Nanobody designs against a YCII-related protein

The target is a YCII-related domain-containing protein from Uliginosibacterium sp. Its site combines a helical surface with a neighboring strand.

Target sequence: MKYYVIESHFEKPFETFGDIVPQHRAWLQAWYDKGVLLCSGPKSDKTGGMLVGRADDISAMQALIDGDPYHRNGLARYRIQEFDAVKKAAVLEAG

Starting nanobody: QVQLVESGGGLVQAGGSLRLSCAASGRAVSRLTMGWFRQAPGKEREFVAAIVAYSDSTYYADSVKGRFTISRDNAKNTVYLQMNSLKPEDTAVYYCAATKEVYIGRLRPSDLDYWGQGTQVTVSS

In silico complex, binder last:
């Protein structure tokens, strides 16, 4: 089990995203329901978002991103950083 | 230290084809996010194509989608750009570039750590 930080960068102003925003939020919820996403939210400078997830390997995270409505509509690009969670809060141990 | 060497540029007639090669050393191309960029005289360097580290996922600029194909050959430690249906507006210096980081989607020049010297592609009408 590997942990991932995904940083997204918006390619257009967020105000132009329209009805892609609720589609993106439904996509997020599906991956939360699968236990793959742990937390996510906008960056403080509003230029994109951050996601934290876990999976067996990076190809699962790449597949997750390929399904993001923001990605499919050319609205975002992403950087992925893998890490080993050698220490983690007790709530993550229960998973 | 990763080093990149492009080859395969030249003069070609409109509608023709050309394949660029980018030979890498210092790290396996399967563990690099790699891209092709191009720069026409007087213009900013622009993104052409990318292939993602640890996968075969690829991304293209709209202007080349359907005509250009990026691929990798792990045995030769080389990335290719197959350019078909070439147009005069494809005339530029083409650069191969790489990073150890994983990026999804188009690349910016600032995302890349290693750059080749460039190879000239000239498409005559």

Numbering runs sequentially along each chain, with no antibody scheme. Initially, the binder's CDR3 lies along the target strand from Arg77 to Ile80, while CDR2 meets the target's helical Gln62 and His71. All structures and effects on binding here are computed predictions, not measurements.

The first design makes the substitutions G105A, R108L and D111T. The binder's Gly105 grazes target His71, Arg108 forms a salt bridge with target Glu11 and rests on target Arg77, and Asp111 pairs with that same arginine. The design scores far below the start, which remains the incumbent, or best so far. No reliable complex emerges, and the three effects cannot be separated.

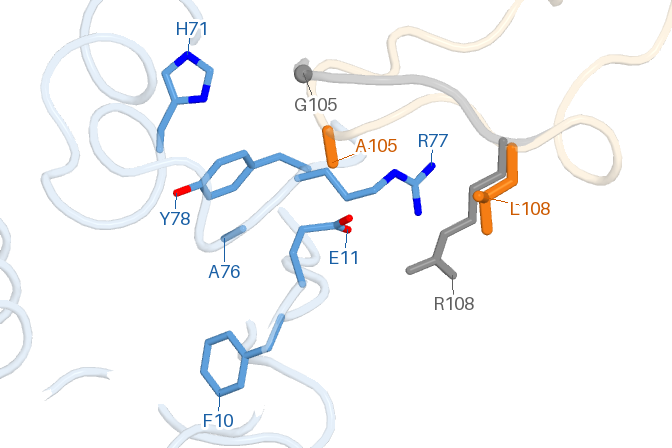
R108L and G105A overlaid on the earlier pose near target Glu11, His71 and Arg77, with old side chains gray, new ones orange and target residues blue. Here and below, any dashes link polar atoms that lie close in one sampled model; a bond that most other predictions lack is treated as absent in the text.

R108L alone replaces the arginine lying by target Glu11 and Arg77. It is predicted to boost binding and is kept. Leucine loses the salt bridge but still leans on Arg77, so relief of charge repulsion may outweigh the loss, although binder Arg106 now approaches Arg77.

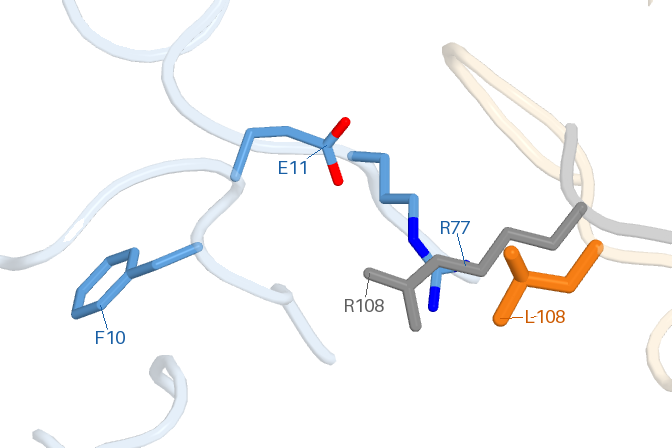
R108L beside target Phe10, Glu11 and Arg77.

G105S adds a side chain to a glycine that now brushes target Arg77. Predicted binding diminishes sharply, with no dependable placement of the binder. The loop may need glycine's small size or its access to unusual backbone angles.

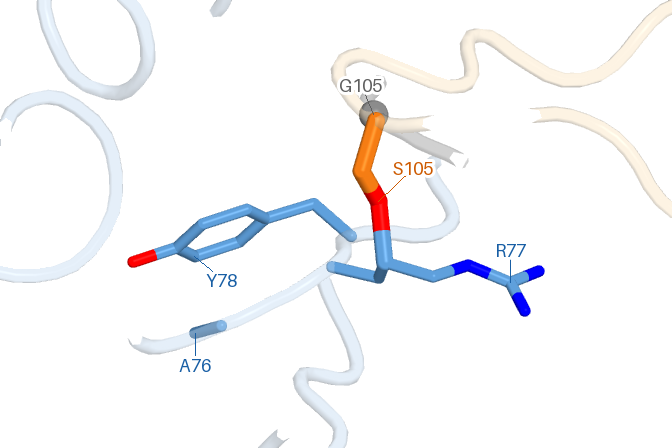
G105S near target Ala76, Arg77 and Tyr78.

Next come Y59T, Y103G and I104M. The binder's Tyr59 rests on target His71, Tyr103 on target Arg79, and Ile104 on target Ile65 and Tyr78. The design scores below the incumbent. Methionine keeps its predecessor's contacts and adds target Gln62, and binder Asp111 gains a salt bridge to Arg79. Both tyrosine replacements hardly reach the target, however, which plausibly costs more.

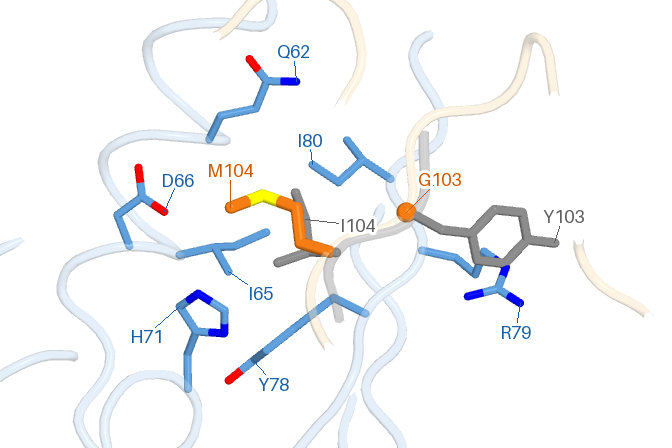
I104M and Y103G with target Gln62, Ile65, Tyr78 and Arg79.

S55K, Y103F and G105S alter a serine skimming target Gln62, the tyrosine on target Arg79 and the glycine by target Arg77. This combination scores far below the incumbent and yields no credible complex. G105S did likewise alone, so little can be inferred about the other two.

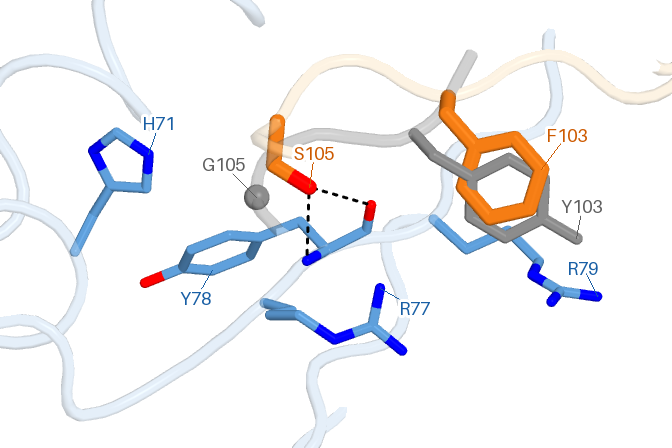
Y103F and G105S near target His71, Arg77 and Arg79.

A28T changes a CDR1 alanine with no steady target contact. Predicted binding is essentially unchanged, and the incumbent stays. Threonine finds no lasting partner either, which probably explains the indifference.

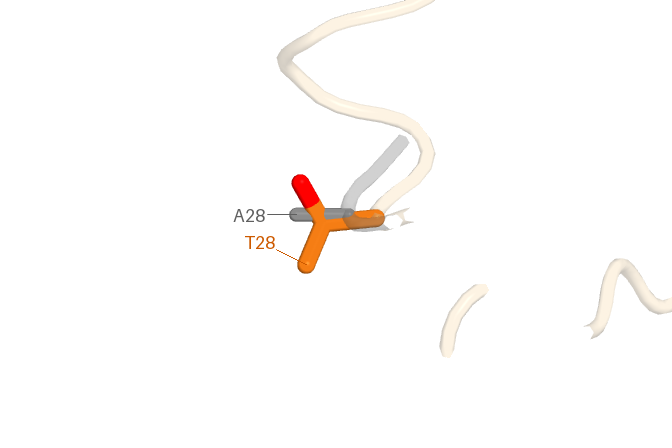
A28T, with no target residue close enough to draw.

Y103Q exchanges the ring lying on target Arg79 for an amide. It is predicted to diminish binding. Glutamine still contacts Arg79, but may match the flat, charged end of arginine less well than an aromatic ring does.

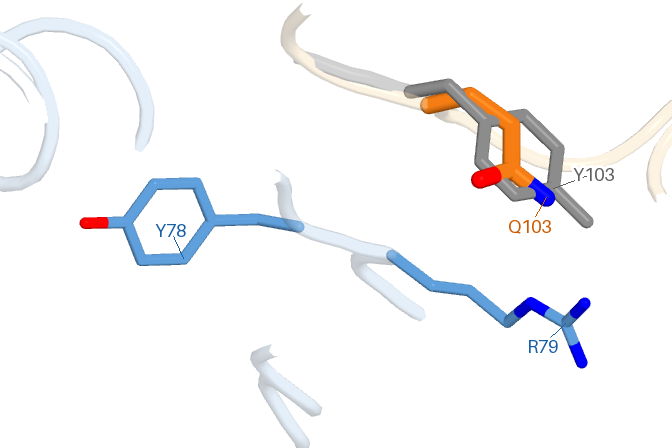
Y103Q beside target Tyr78 and Arg79.

V102A trims a valine that touches target Ile58 and Ile80 and shares a backbone hydrogen bond with the latter. The design falls far below the incumbent, and its position on the target is uncertain. Alanine is probably too small to cover this hydrophobic patch.

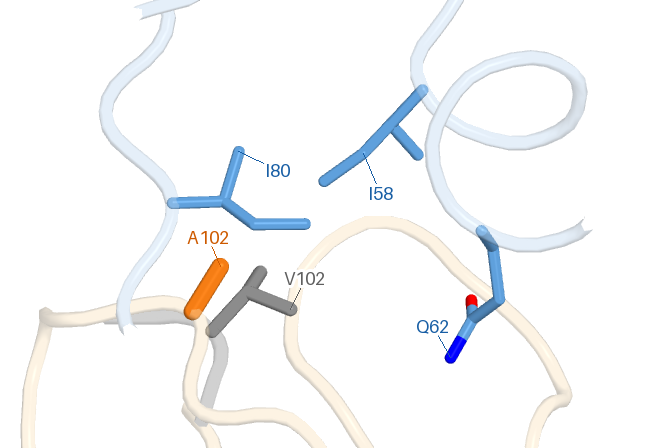
V102A with target Ile58, Gln62 and Ile80.

Y54N and G105V replace a tyrosine against target Ile58 and the glycine near target Arg77. Together they are predicted to diminish binding greatly, leaving no trustworthy arrangement. Losing the glycine could suffice, so the cost of Y54N is unknown.

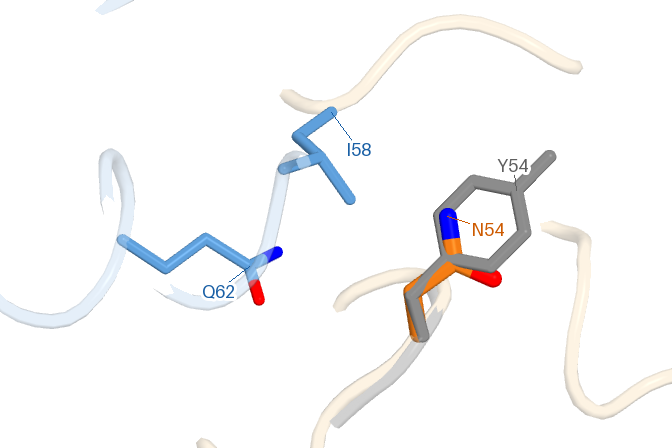
Y54N overlaid on the earlier pose, near target Ile58 and Gln62.

Y103R and L108M change the residues resting on target Arg79 and Arg77, respectively. The pair scores above the incumbent and carries forward. Binder Arg103 lies against Arg79, close to the positive charges of both target arginines, while Met108 only grazes Arg77. These contacts do not explain the gain.

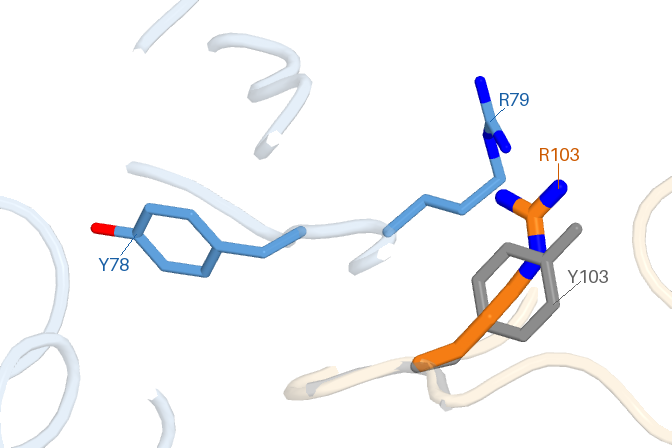
Y103R beside target Tyr78 and Arg79.

R103E and M108W revisit those positions, beside target Arg79 and Arg77. Predicted binding diminishes steeply, and no reliable complex forms. Glutamate would seem to complement the arginines, so tryptophan's bulk may be responsible, but neither substitution is tested alone.

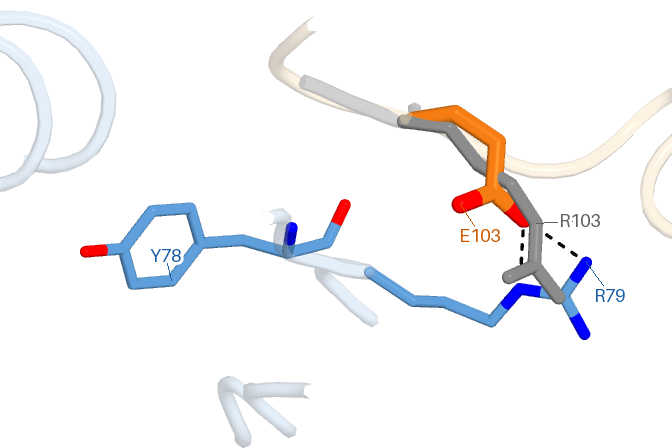
R103E near target Tyr78 and Arg79.

V102I and I104N alter the valine on target Ile58 and Ile80 and the isoleucine among target Gln62, Ile65, Tyr78 and Ile80. The design scores below the incumbent. Both positions keep their backbone bonds to the strand. Binder Asn104 hydrogen-bonds to Gln62, while binder Ala53 loses its bond there. A polar amide may suit this largely hydrophobic pocket poorly, though V102I could contribute.

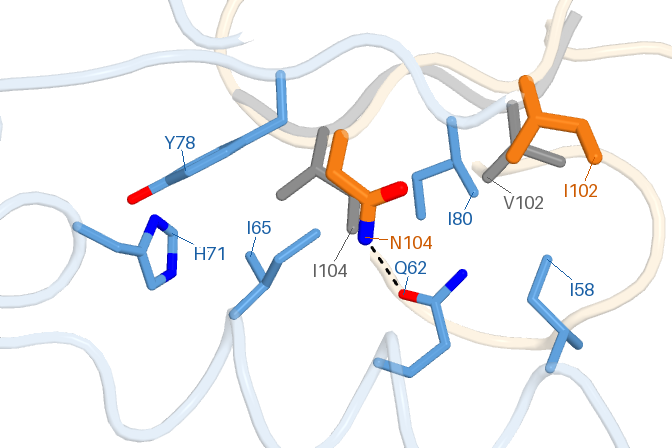
I104N and V102I among target Ile58, Gln62, Ile65, Tyr78 and Ile80.

V52A, I104V and M108L change a valine just touching target Gln62, that same pocket isoleucine, and the methionine skimming target Arg77. They are predicted to boost binding, and all three are kept. Val104 holds target Ile65 and Tyr78, Leu108 restores packing against Arg77, and Ala52 remains marginal. Elsewhere in the binder, Tyr54 meets target Ile58, Ser55 meets Gln62, and Ser57 hydrogen-bonds to target Asp66. Smaller side chains may let CDR2 settle closer.

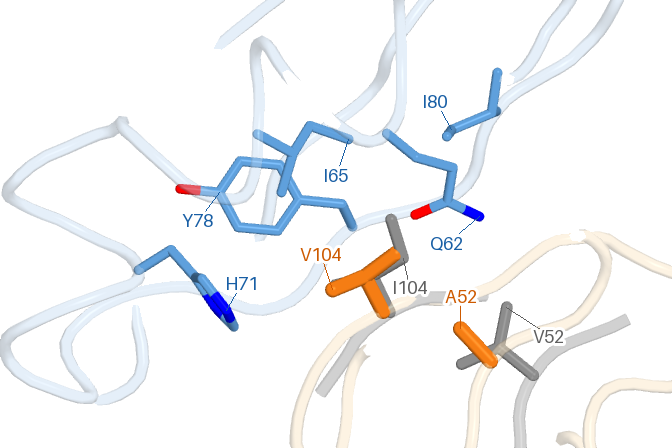
I104V and V52A with target Gln62, Ile65 and Tyr78.

D56G, V102F and R103Y replace an aspartate without a steady partner, the valine on target Ile58 and Ile80, and the arginine on target Arg79. This design scores above the incumbent and succeeds it. Phe102 packs against Ile58 and keeps the backbone bond to Ile80, while Tyr103 covers Arg79 without charge repulsion. Binder Ser55 gains contact with target Ser59, binder Tyr59 bonds to target Asp66, and Val104 reaches target His71. The benefit may be shared across both loops.

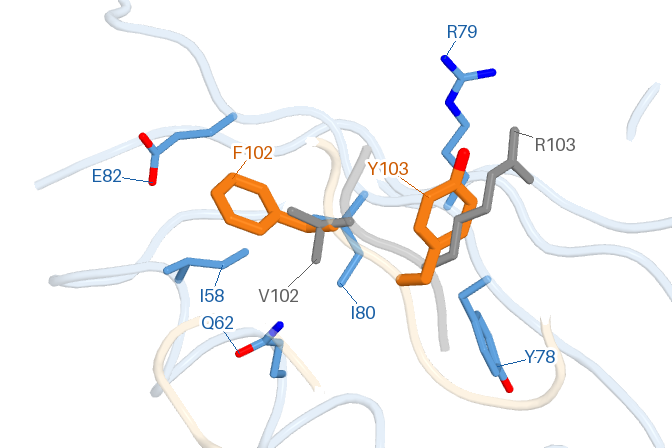
V102F and R103Y with target Ile58, Arg79 and Ile80.

F102T and G105D change the ring on target Ile58 and the glycine brushing target His71 and Arg77. The result scores far below the incumbent, without a dependable binding geometry. Both reduced hydrophobic cover and the loss of glycine are plausible causes.

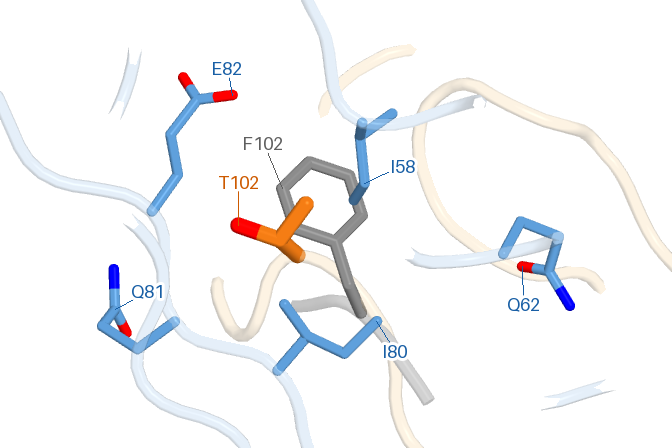
F102T near target Ile58, Gln62 and Ile80.

A52G, E101Y and R106I replace an alanine grazing target Gln62 and two residues now in salt bridges, Glu101 with target Arg79 and Arg106 with target Glu11. They are predicted to diminish binding severely. The binder cannot be placed with confidence, perhaps because both charge pairs are removed.

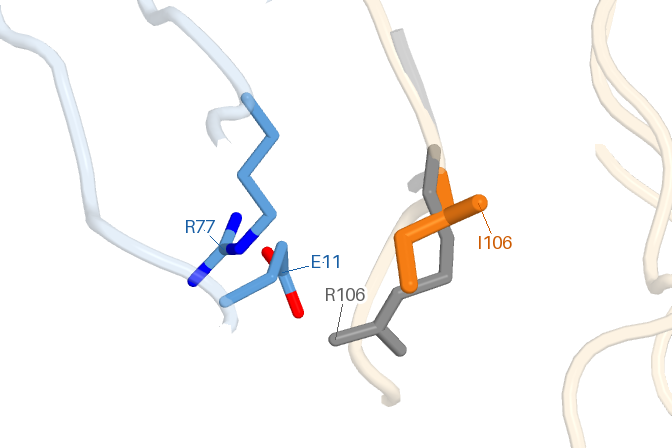
R106I beside target Glu11 and Arg77.

A53N, S57R and Y59M all fall in CDR2. Ala53 bonds through its backbone to target Gln62, Ser57 and Tyr59 hydrogen-bond to target Asp66, and the tyrosine also lies on target His71. The design scores far below the incumbent. Asn53 adds a bond to Gln62 and Arg57 forms a salt bridge with Asp66, but Met59 has no steady contact. The new polar contacts may fail to repay the lost tyrosine, or the larger residues may crowd the loop.

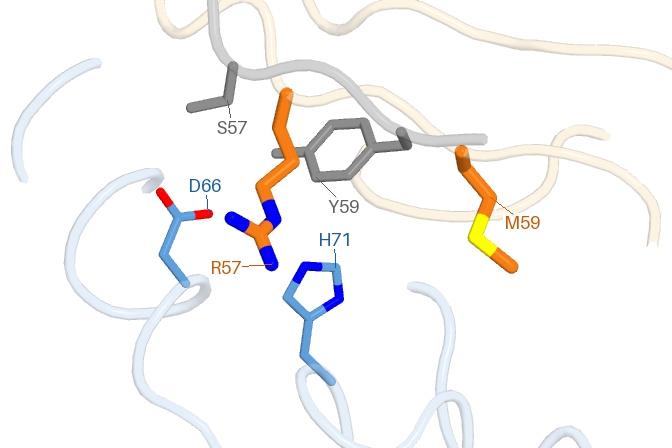
S57R and Y59M with target Asp66 and His71.

The best design overall carries V52A, D56G, V102F, I104V and R108L. It scores far above the start and has a confidently predicted interface.

Final nanobody: QVQLVESGGGLVQAGGSLRLSCAASGRAVSRLTMGWFRQAPGKEREFVAAIAAYSGSTYYADSVKGRFTISRDNAKNTVYLQMNSLKPEDTAVYYCAATKEFYVGRLLPSDLDYWGQGTQVTVSS

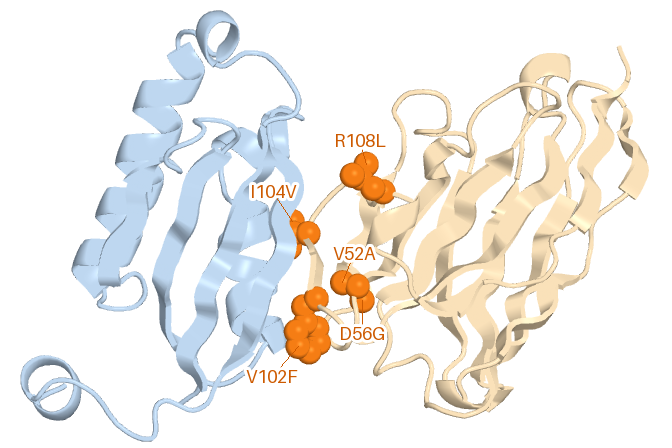
The final complex, with the target pale blue, the binder pale orange and side chains differing from the start as orange spheres.

The predictions favor a CDR3 whose positions 102 and 104 make backbone hydrogen bonds to target Ile80 and Tyr78. Position 102 suits a hydrophobic residue larger than alanine, such as phenylalanine or valine, and 104 a compact one such as valine. Tyrosine at 103 covers target Arg79, with arginine also tolerated, and leucine at 108 suits target Arg77. The best design retains binder Glu101 and Arg106 for salt bridges, and in CDR2 uses Tyr54 for packing and Ser55, Ser57 and Tyr59 for hydrogen bonds to the helical surface, although none of these is tested alone.

The predictions disfavor alanine at 102 and glutamine at 103 and, less certainly, asparagine at 104 or removal of binder Tyr59. Most consistently, they favor keeping binder Gly105: it scarcely contacts the target, yet every design that replaces it scores far below its incumbent.